The target is a UDENN FLCN/SMCR8-type domain-containing protein from Saccharomycetales.

Target sequence: MTHMPHHLFCVAHFCELHGPSTLLCTQKQSHVSVWPGSSSASCAACALSLPNGATSVVSETRDCSWVSTKYPTSQQIYTSLMKLVMKCLSVESAADPSKPVFFGDTASGFCLAKVFSLRDVHARGGERKYALMLVSDSESAVVHGWGVAAQYFAEIITLVQRQVEKRRESSLSGGVDPERYLRRSKNVPKSLVELTGDSQIFVKLHRVAAELLADLR

Starting nanobody, numbered sequentially: QVQLVESGGGLVQAGGSLRLSCAASGFTFTSLDFHWYRQAPGKEREWVAAIESDGGSTHYADSVKGRFTISRDNAKNTVYLQMNSLKPEDTAVYYCNVRAKIETLLSLQYWGQGTQVTVSA

Backbone model:
């Protein structure tokens, strides 16, 4: 029996030090339970970094609240989610990066996942891997929501990649190549905030995730 | 950085009382919804009470209604939880949670590190 909720959105990444890890989980806000195992991530790259040290962000849509946290609302959900995240971001993935993939089972839950990359000259291979995931306890819920989810995934990827390129262009316009000064920092993890230069990036991701989940109700 | 510091926890016999405090810094107190949560060993963190911004409405979990009272002192940027008629089932780490509205339908949440409350039989 899966502990997975009917709808969960996840952003995950492959950390060069810690491997596959969640960054943000968006779910319908529970009025009762919050899993306190949301200890700090091992490093800043694995952290959900919100303005002024906030640990979560909440939005209202119609008569429902959506919350984004580093970890999902229970340890049981997290255990199942990490099985899906690990499969999605394994080192040996040869999946076509242009299309989402569907996978899962009744024990771990079902998901639609899209792997994408962000450019970073300090990363091994010049890029860092991320995944967007729509997760459910119901196979039909994922299949039914496929088209909507794919559109929101594209919007999120465009948002993040544009912010990364905007930051890179600003750095280069100063006439100094930052890579030359940071050559010895290869394989250092970088957070999404660092890559985009946008302390609000996770708030922006939450907004899109909340709209996605609200559209799937 | 926003900080939330809980205090006032301790050991108390069943039927006794404790008053928890949560001192908030780094944001305007009057725009904040304050919540208390608690977590017993081996259980999920559960909601206990809330007080809305501007000293507005208070709300309580059924398990604590009539025994616990939440209040706030805007001059001190502090929220309190008065806990009376304590039971062994109230034993938990108590956490302060603040929800700061940054837009009409969007809030950021902040958590304290918790204070232990232990109620002996």
């Amino acid at each position: 029996m899966t502990h997975m909720p009917h709808h969960l959105f996840c952003v995950a990444h492959f950390c060069e030090l810690h491997g596959p890890s969640t960054l943000l989980c968006t779910q319908k806000q529970s009025h009762v339970s919050v899993w306190p195992g949301s200890s700090s991530a091992s490093c800043a790259a694995c952290a959900l970094s919100l303005p002024n040290g906030a640990t979560s962000v909440v939005s209202e849509t119609r008569d429902c609240s959506w919350v984004s946290t580093k970890y999902p609302t229970s340890q049981q959900i997290y255990t199942s989610l990490m099985k899906l995240v690990m499969k999605c971001l394994s080192v040996e993935s040869a999946a076509d990066p242009s299309k989402p993939v569907f996978f899962g089972d009744t024990a771990s839950g079902f998901c639609l996942a899209k792997v994408f990359s962000l450019r970073d000259v300090h990363a091994r291979g010049g890029e860092r891997k991320y995944a967007l995931m729509l997760v459910s306890d119901s196979e039909s819920a994922v299949v039914h929501g496929w088209g909507v989810a794919a559109q929101y995934f594209a919007e999120i990827i465009t948002l993040v990649q544009r912010q990364v390129e905007k930051r890179r262009e600003s750095s280069l316009s100063g006439g100094v190549d930052p890579e030359r000064y940071l050559r010895r920092s290869k394989n250092v993890p970088k957070s999404l905030v660092e890559l985009t230069g946008d302390s609000q990036i996770f708030v922006k991701l939450h907004r899109v995730a909340a709209e996605l989940l609200a559209d799937l109700r | 950085q926003v900080q939330l510091v809980e205090s006032g926890g301790g050991l108390v016999q069943a039927g006794g009382s404790l008053r928890l405090s949560c001192a908030a810094s780094g944001f305007t107190f009057t725009s904040l919804d304050f919540h208390w949560y608690r977590q017993a060993p081996g259980k999920e963190r559960e909601w206990v009470a809330a007080i809305e911004s501007d000293g507005g409405s208070t709300h309580y979990a059924d398990s604590v209604k009539g025994r616990f009272t939440i209040s706030r002192d805007n001059a001190k940027n502090t929220v309190y939880l008065q806990m009376n008629s304590l039971k062994p089932e109230d034993t938990a780490v108590y956490y302060c949670n603040v929800r700061a509205k940054i837009e009409t339908l969007l809030s950021l949440q902040y958590w304290g590190q918790g204070t232990q409350v232990t109620v002996s039989a």

Every structure and outcome here is a computed prediction, untested by experiment.

## Variant 1

We begin in the nanobody's CDR3 with Ile102→Tyr + Leu108→Trp + Gln109→Tyr, which ranks far worse than the starting design. Originally, Leu108 nestles against target Pro51, Ala54 and Val57, while Gln109 pairs its backbone with target Thr55 and Ser56. Ile102 has no regular partner. The variant cannot be placed reliably, perhaps because aromatic rings crowd this close fit.

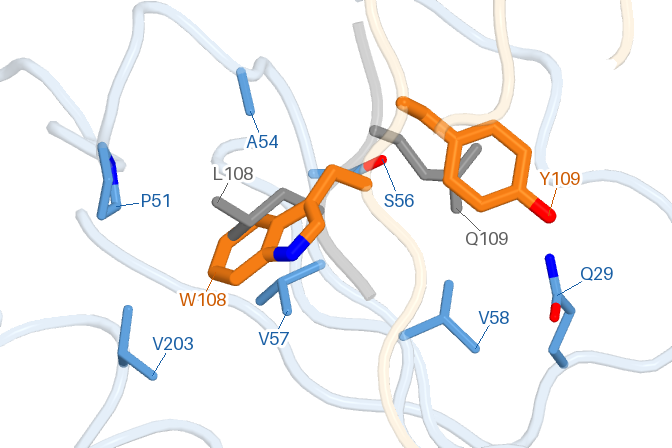
Gln109→Tyr and Leu108→Trp near target Pro51, Ser56 and Val57, with old side chains gray, new ones orange and target residues blue. Throughout, dashed lines are the polar contacts of just the one model drawn; only those that persist from model to model count as bonds in the text.

## Variant 2

Ala100→Pro + Leu105→Ser + Leu106→Thr + Ser107→Ala is also computed to be strongly unfavorable. In the starting design, the backbones of Leu105 and Ser107 bond to target Glu60 and Val58, and Leu106 lies against target Val57 and Ser59. No dependable binding mode emerges now. Position 100 had no lasting contact, but proline restricts the backbone and might distort the loop.

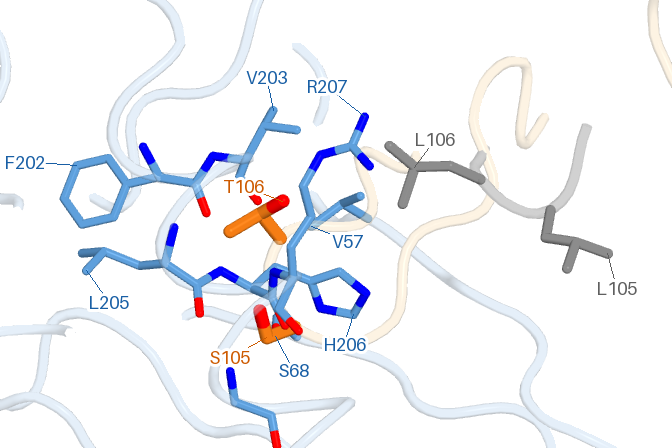
Leu106→Thr and Leu105→Ser, overlaid on the earlier pose, near target Val57, Val203 and His206.

## Variant 3

Phe34→Leu + Leu106→Thr is expected to reduce affinity. Thr106 trades leucine's nonpolar contacts for a hydrogen bond to target Ser59, and framework Arg45 loses touch with target Val34. The binder's own position 34, in CDR1, has no consistent contact either way. We cannot yet assign the loss to either replacement.

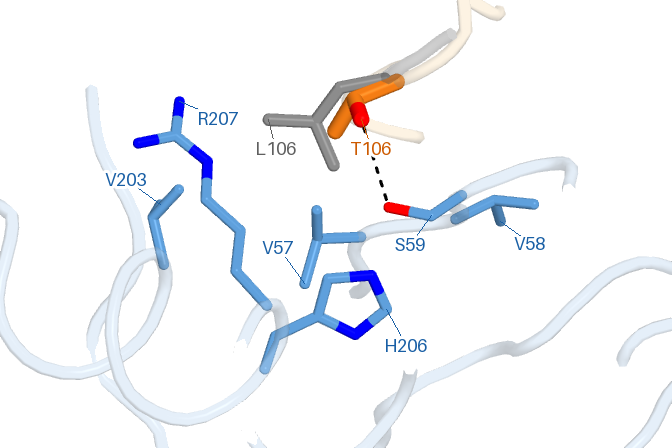
Leu106→Thr beside target Val57, Ser59 and His206.

## Variant 4

With Leu105→Ile + Leu106→Ile + Ser107→Thr, the ranking is essentially unchanged. The backbone bonds to target Glu60 and Val58 survive, consistent with β-branched residues suiting an extended strand. Some packing on target Val57, Glu60 and Val34 disappears, while binder Ile102 reaches target Val203. The starting design remains the current lead.

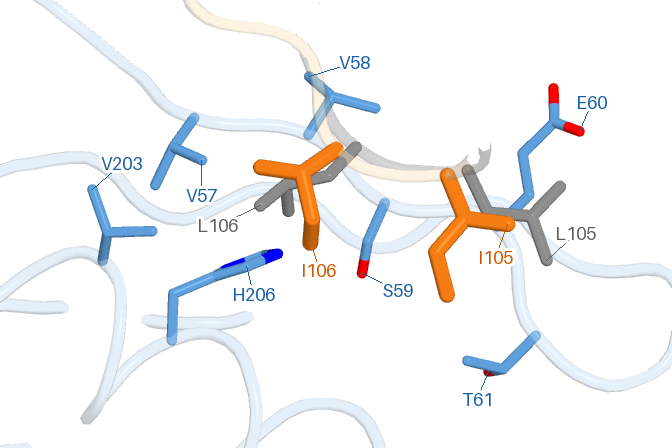
Leu106→Ile and Leu105→Ile along target Val57 to Glu60.

## Variant 5

The modelled interaction gets stronger with Glu103→Asp + Leu105→Lys + Leu106→Thr + Ser107→Ala, and this becomes the current lead. The shorter Asp103 keeps the salt bridge to target Arg207. Lys105 and Ala107 preserve the backbone pairing, and Thr106 hydrogen-bonds to target Ser59. Binder Tyr110 shifts its hydrogen bond from the backbone of target Pro51 to that of Asn52.

Lysine may complement target Glu60 electrostatically, although no salt bridge appears. We cannot divide the credit, but Thr106 and Ala107 are evidently tolerated, which directs suspicion elsewhere in variants 2 and 3.

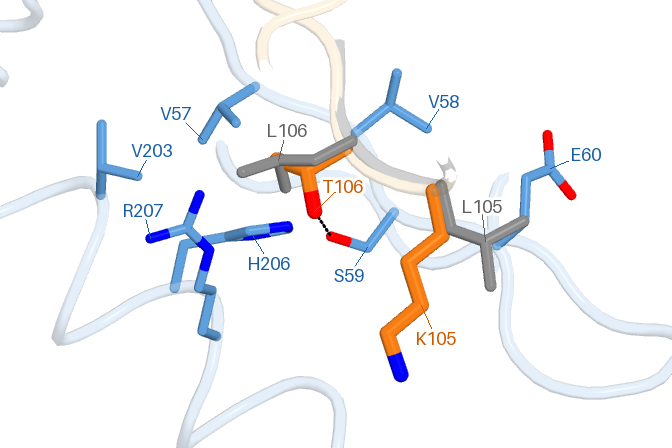
Leu106→Thr and Leu105→Lys near target Ser59, Glu60 and Arg207.

## Variant 6

Thr30→Val + Ile102→Leu is expected to enhance affinity, so we carry both forward. Ile102 only grazes target Val203 and Arg207, whereas Leu102 settles against Val203, a natural nonpolar partner on the helix. Position 30, in CDR1, stays off the interface.

Elsewhere, binder Arg99 gains a salt bridge to target Glu60. Framework Glu44 meets target Val32, and Arg45 exchanges its packing for a backbone bond to target Ser33. Any of these might contribute.

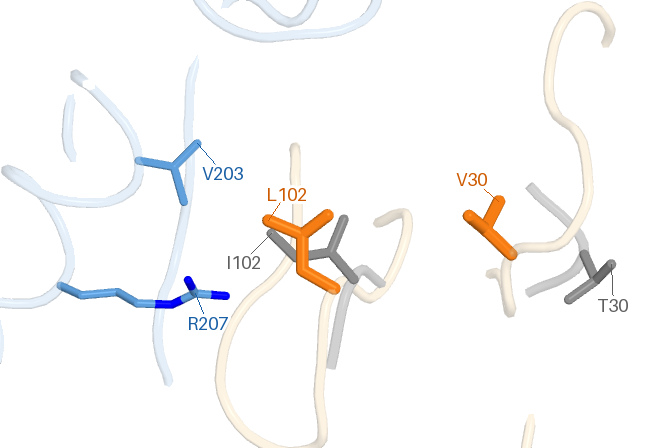
Ile102→Leu and Thr30→Val, with target Val203 and Arg207.

## Variant 7

Arg99→Ser + Asp103→Tyr + Thr106→His + Gln109→His ranks far below the current lead. It removes the binder's charges from the salt bridges to target Glu60 and Arg207, along with the side chains that hydrogen-bond to target Ser59 and Ser56. Losing so many polar partners together could explain why no credible complex is predicted.

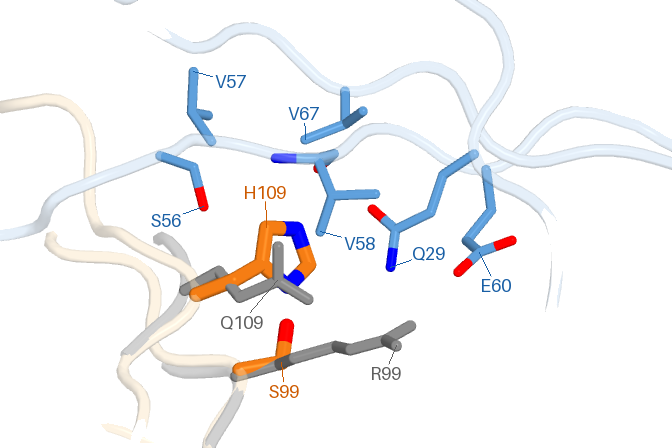
Gln109→His and Arg99→Ser, superimposed on the earlier pose, near target Ser56, Val58 and Glu60.

## Variant 8

For Arg99→Lys + Leu102→Met + Leu108→Tyr + Tyr110→Arg, the modelled interaction gets much weaker, and the placement is uncertain. The first two replacements conserve charge and greasiness. The others put a bulky ring in Leu108's nonpolar site and a flexible cation where Tyr110 covers target Asn52, Gly53 and Ala54, making them likelier causes.

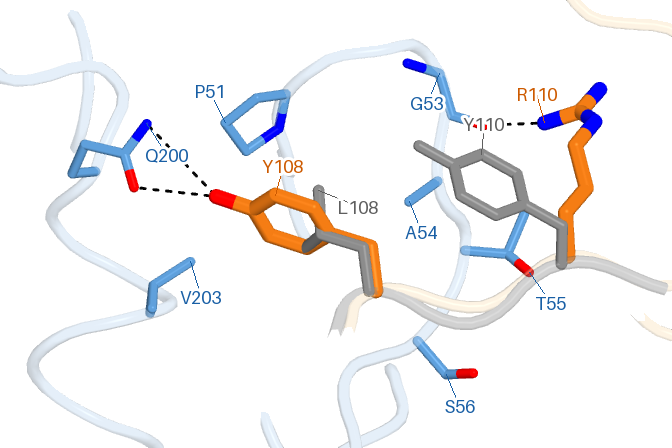
Leu108→Tyr and Tyr110→Arg near target Pro51, Gly53 and Ala54.

## Variant 9

Arg99→Glu + Thr106→Gly + Leu108→Ile + Tyr110→Leu is expected to reduce affinity sharply. Glu99 could repel target Glu60, glycine gives up the hydroxyl that bonds to target Ser59, and both residues facing the target's Pro51–Ala54 loop change shape. Without a trustworthy structure, these explanations remain tentative.

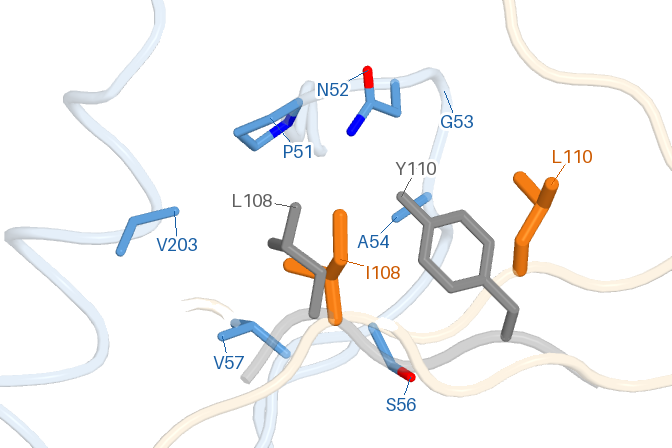
Leu108→Ile and Tyr110→Leu by target Pro51, Asn52 and Val57.

## Variant 10

Ser31→Glu + Glu52→Tyr + Lys105→Ser + Gln109→Met is computed to be unfavorable. Met109 retains backbone pairing and touches target Val34 and Val58, but loses glutamine's side-chain hydrogen bond to target Ser56. The framework contacts with target Val32 and Ser33 also go. Binder positions 31 and 52 remain clear of the target.

Ser105 still bonds to the backbone of target Glu60, which makes proline the stronger suspect in variant 2.

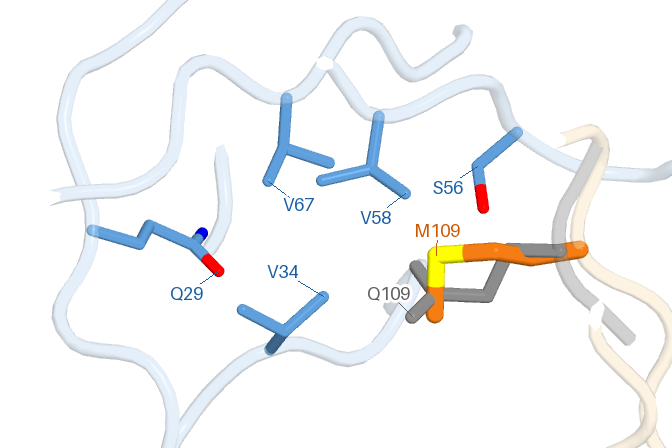
Gln109→Met among target Val34, Ser56 and Val58.

## Variant 11

Phe34→Leu + Ser57→Arg ranks worse. Neither binder position, in CDR1 and CDR2 respectively, engages the target before or after, though framework contacts with target His31, Val32 and Ser33 vanish. Both variants containing Leu34 fall behind, so the phenylalanine may support the nanobody's own structure.

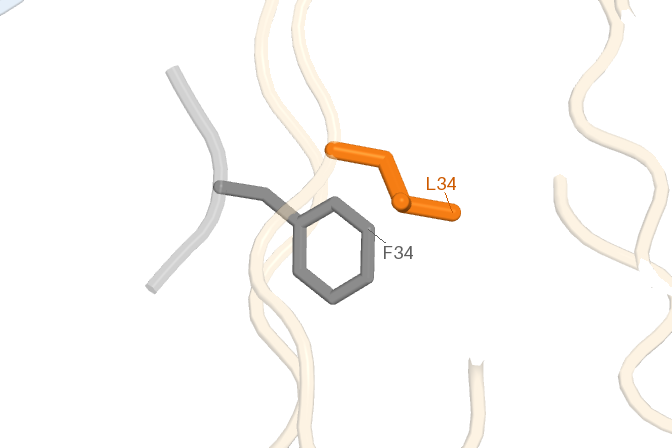
Phe34→Leu, with no target residue close enough to show.

## Variant 12

Arg99→His + Thr106→Met + Gln109→Asp + Tyr110→Leu is computed to be highly unfavorable, and its docking is unresolved. Histidine is a poor substitute for arginine opposite target Glu60, and methionine lacks the hydroxyl for target Ser59. Aspartate may fall short of target Ser56, while leucine cannot reproduce tyrosine's broad cover of the target loop.

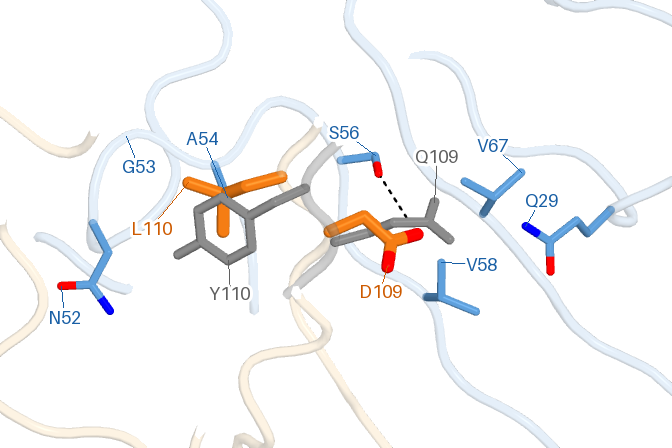
Gln109→Asp and Tyr110→Leu near target Asn52, Ala54 and Ser56.

## Variant 13

A large drop in predicted affinity follows Leu108→Asp + Tyr110→Phe. No convincing pose is found. Aspartate would bring a charge into leucine's place against target Pro51, Ala54 and Val57, where shedding water should be costly. Phenylalanine keeps the ring but lacks the hydroxyl that can bond to target Asn52's backbone. Both may matter.

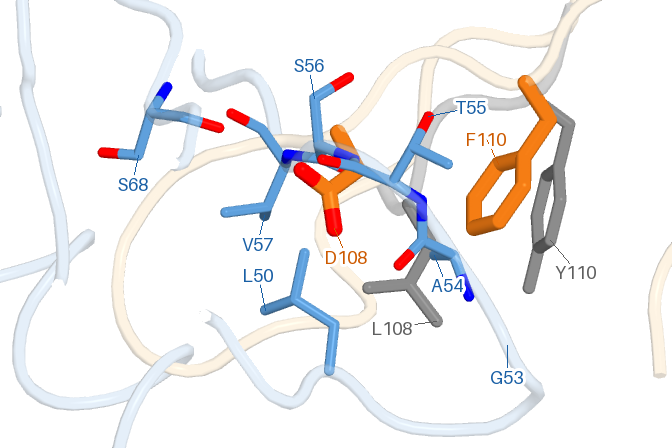
Leu108→Asp and Tyr110→Phe, laid over the earlier pose, near target Gly53, Ala54 and Val57.

## Variant 14

Lys105→Phe + Thr106→Leu + Gln109→Leu + Tyr110→Leu ranks much worse, again without a reliable complex. This greasier CDR3 gives up the side-chain hydrogen bonds to target Ser59, Ser56 and Asn52. Leu106 was accommodated in the starting design, so the other replacements are more probable causes.

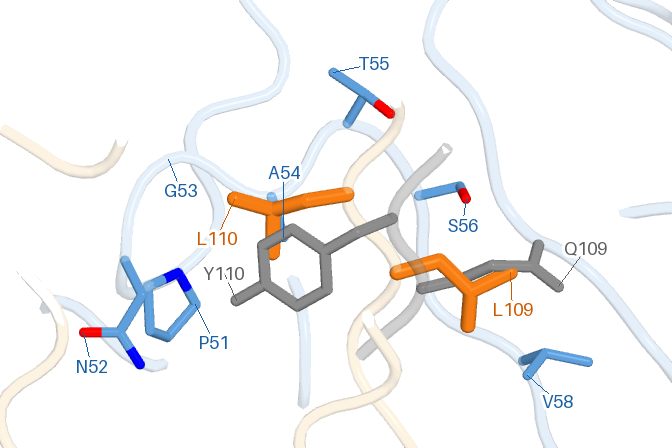
Gln109→Leu and Tyr110→Leu alongside target Asn52, Ser56 and Val58.

## Variant 15

Phe29→Gly + Ser31→Glu + Leu102→Ile + Thr106→Ile leaves predicted affinity about level, and the current lead stays. Ile102 still meets target Val203. Ile106 exchanges the bond to target Ser59 for contact with Arg207, suggesting that this hydrogen bond is dispensable. Neither CDR1 position reaches the target.

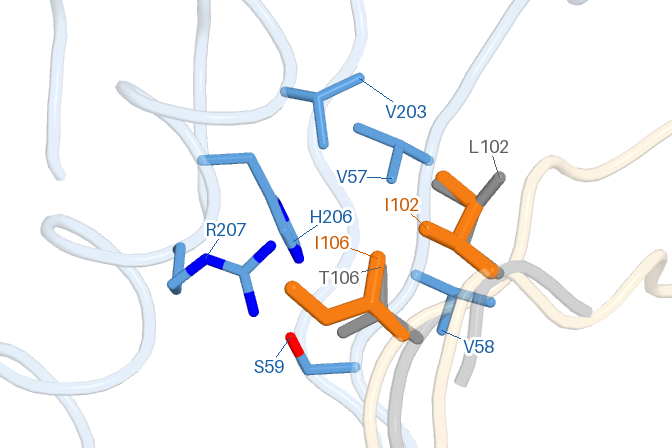
Thr106→Ile and Leu102→Ile near target Ser59, Val203 and Arg207.

## Variant 16

The modelled interaction weakens with Arg99→Tyr + Leu102→Ile + Leu108→Arg + Tyr110→Ile. The nanobody adopts a different pose. Tyr99 gives up the salt bridge and lies against target Val57, Ser59, Val203, His206 and Arg207. Arg108 leaves leucine's site for target Val58, while Ile102 and Ile110 find no stable partners. The new aromatic contacts apparently do not compensate.

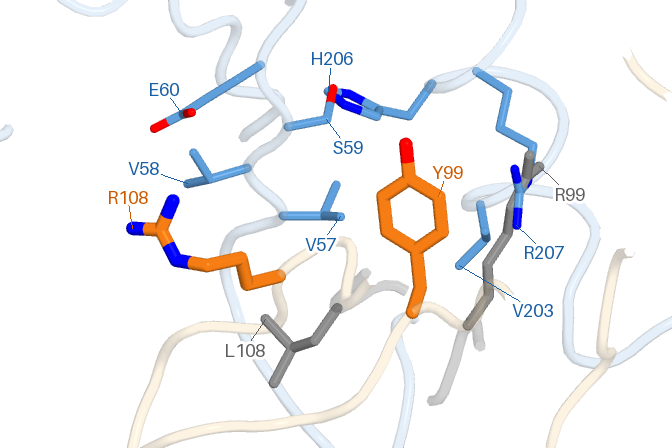
Arg99→Tyr and Leu108→Arg near target Val57, Val58 and His206, with the old binder superimposed on the new pose.

## Variant 17

Phe29→Gly + Glu52→Tyr + Ser57→Arg ranks better and becomes the current lead. None of these CDR1 and CDR2 positions contacts the target, before or after. Framework Tyr37 gains a hydrogen bond to target Gln29, while contacts with target His31, Val32 and Ser33 are lost. The contacts do not clearly explain the gain.

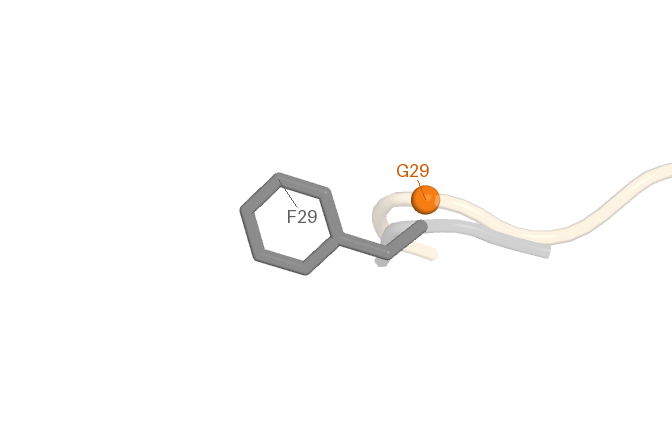
Phe29→Gly, with no target residue within drawing range.

## Variant 18

Arg99→Ile + Asp103→Glu + Tyr110→Phe is expected to reduce affinity greatly. Arg99, by now only brushing target Gln29, Val58 and Glu60, gives way to a residue with no lasting contact. Glu103 keeps the salt bridge to target Arg207. Phe110 covers target Asn52 to Ala54 but loses the hydrogen bond to Asn52, and binder Tyr37 releases target Gln29. These polar losses may outweigh the added packing.

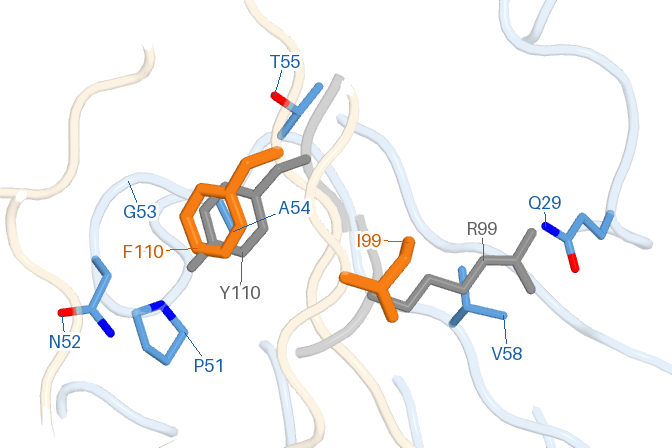
Tyr110→Phe and Arg99→Ile near target Gln29, Asn52 and Val58.

## What the predictions favor

The best design is variant 17, which accumulates the replacements of variants 5, 6 and 17. It ranks far above the start, with a confidently modelled interface.

Final sequence: QVQLVESGGGLVQAGGSLRLSCAASGFTGVSLDFHWYRQAPGKEREWVAAIYSDGGRTHYADSVKGRFTISRDNAKNTVYLQMNSLKPEDTAVYYCNVRAKLDTKTALQYWGQGTQVTVSA

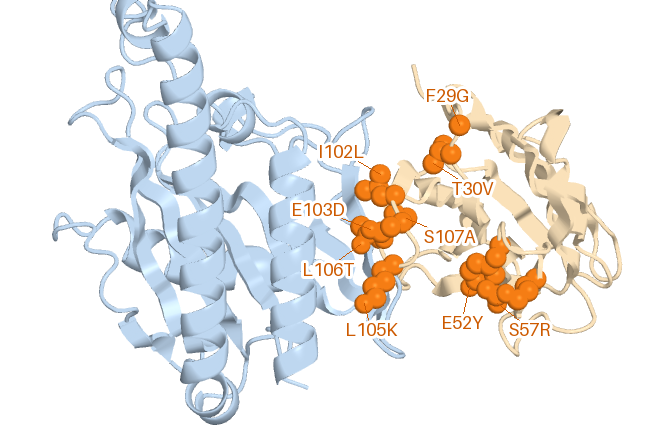
The final complex, with the target pale blue, the binder pale orange and side chains that differ from the start as orange spheres.

The predictions favor a CDR3 whose backbone, at positions 105, 107 and 109, pairs with the target strand at Glu60, Val58 and Ser56. Side chains at 105 to 107 have some latitude, with Lys, Thr and Ala in the best design. Toward the target helix, they favor an aliphatic residue at 102 for Val203 and an acid at 103 for Arg207.

At the strand's other end, they favor Leu108 against target Pro51, Ala54 and Val57, Gln109 bonding to target Ser56, and Tyr110 bonding to target Asn52. Framework Tyr37 and Arg45 add contacts with target Gln29, Val32 and Val34.

Every variant replacing binder Phe34, Arg99, Leu108, Gln109 or Tyr110 ranks worse, though always alongside other changes. The predictions therefore favor keeping these residues, and avoiding proline at 100, bulk or charge at 108, and nonpolar substitutes for the polar groups at 109 and 110.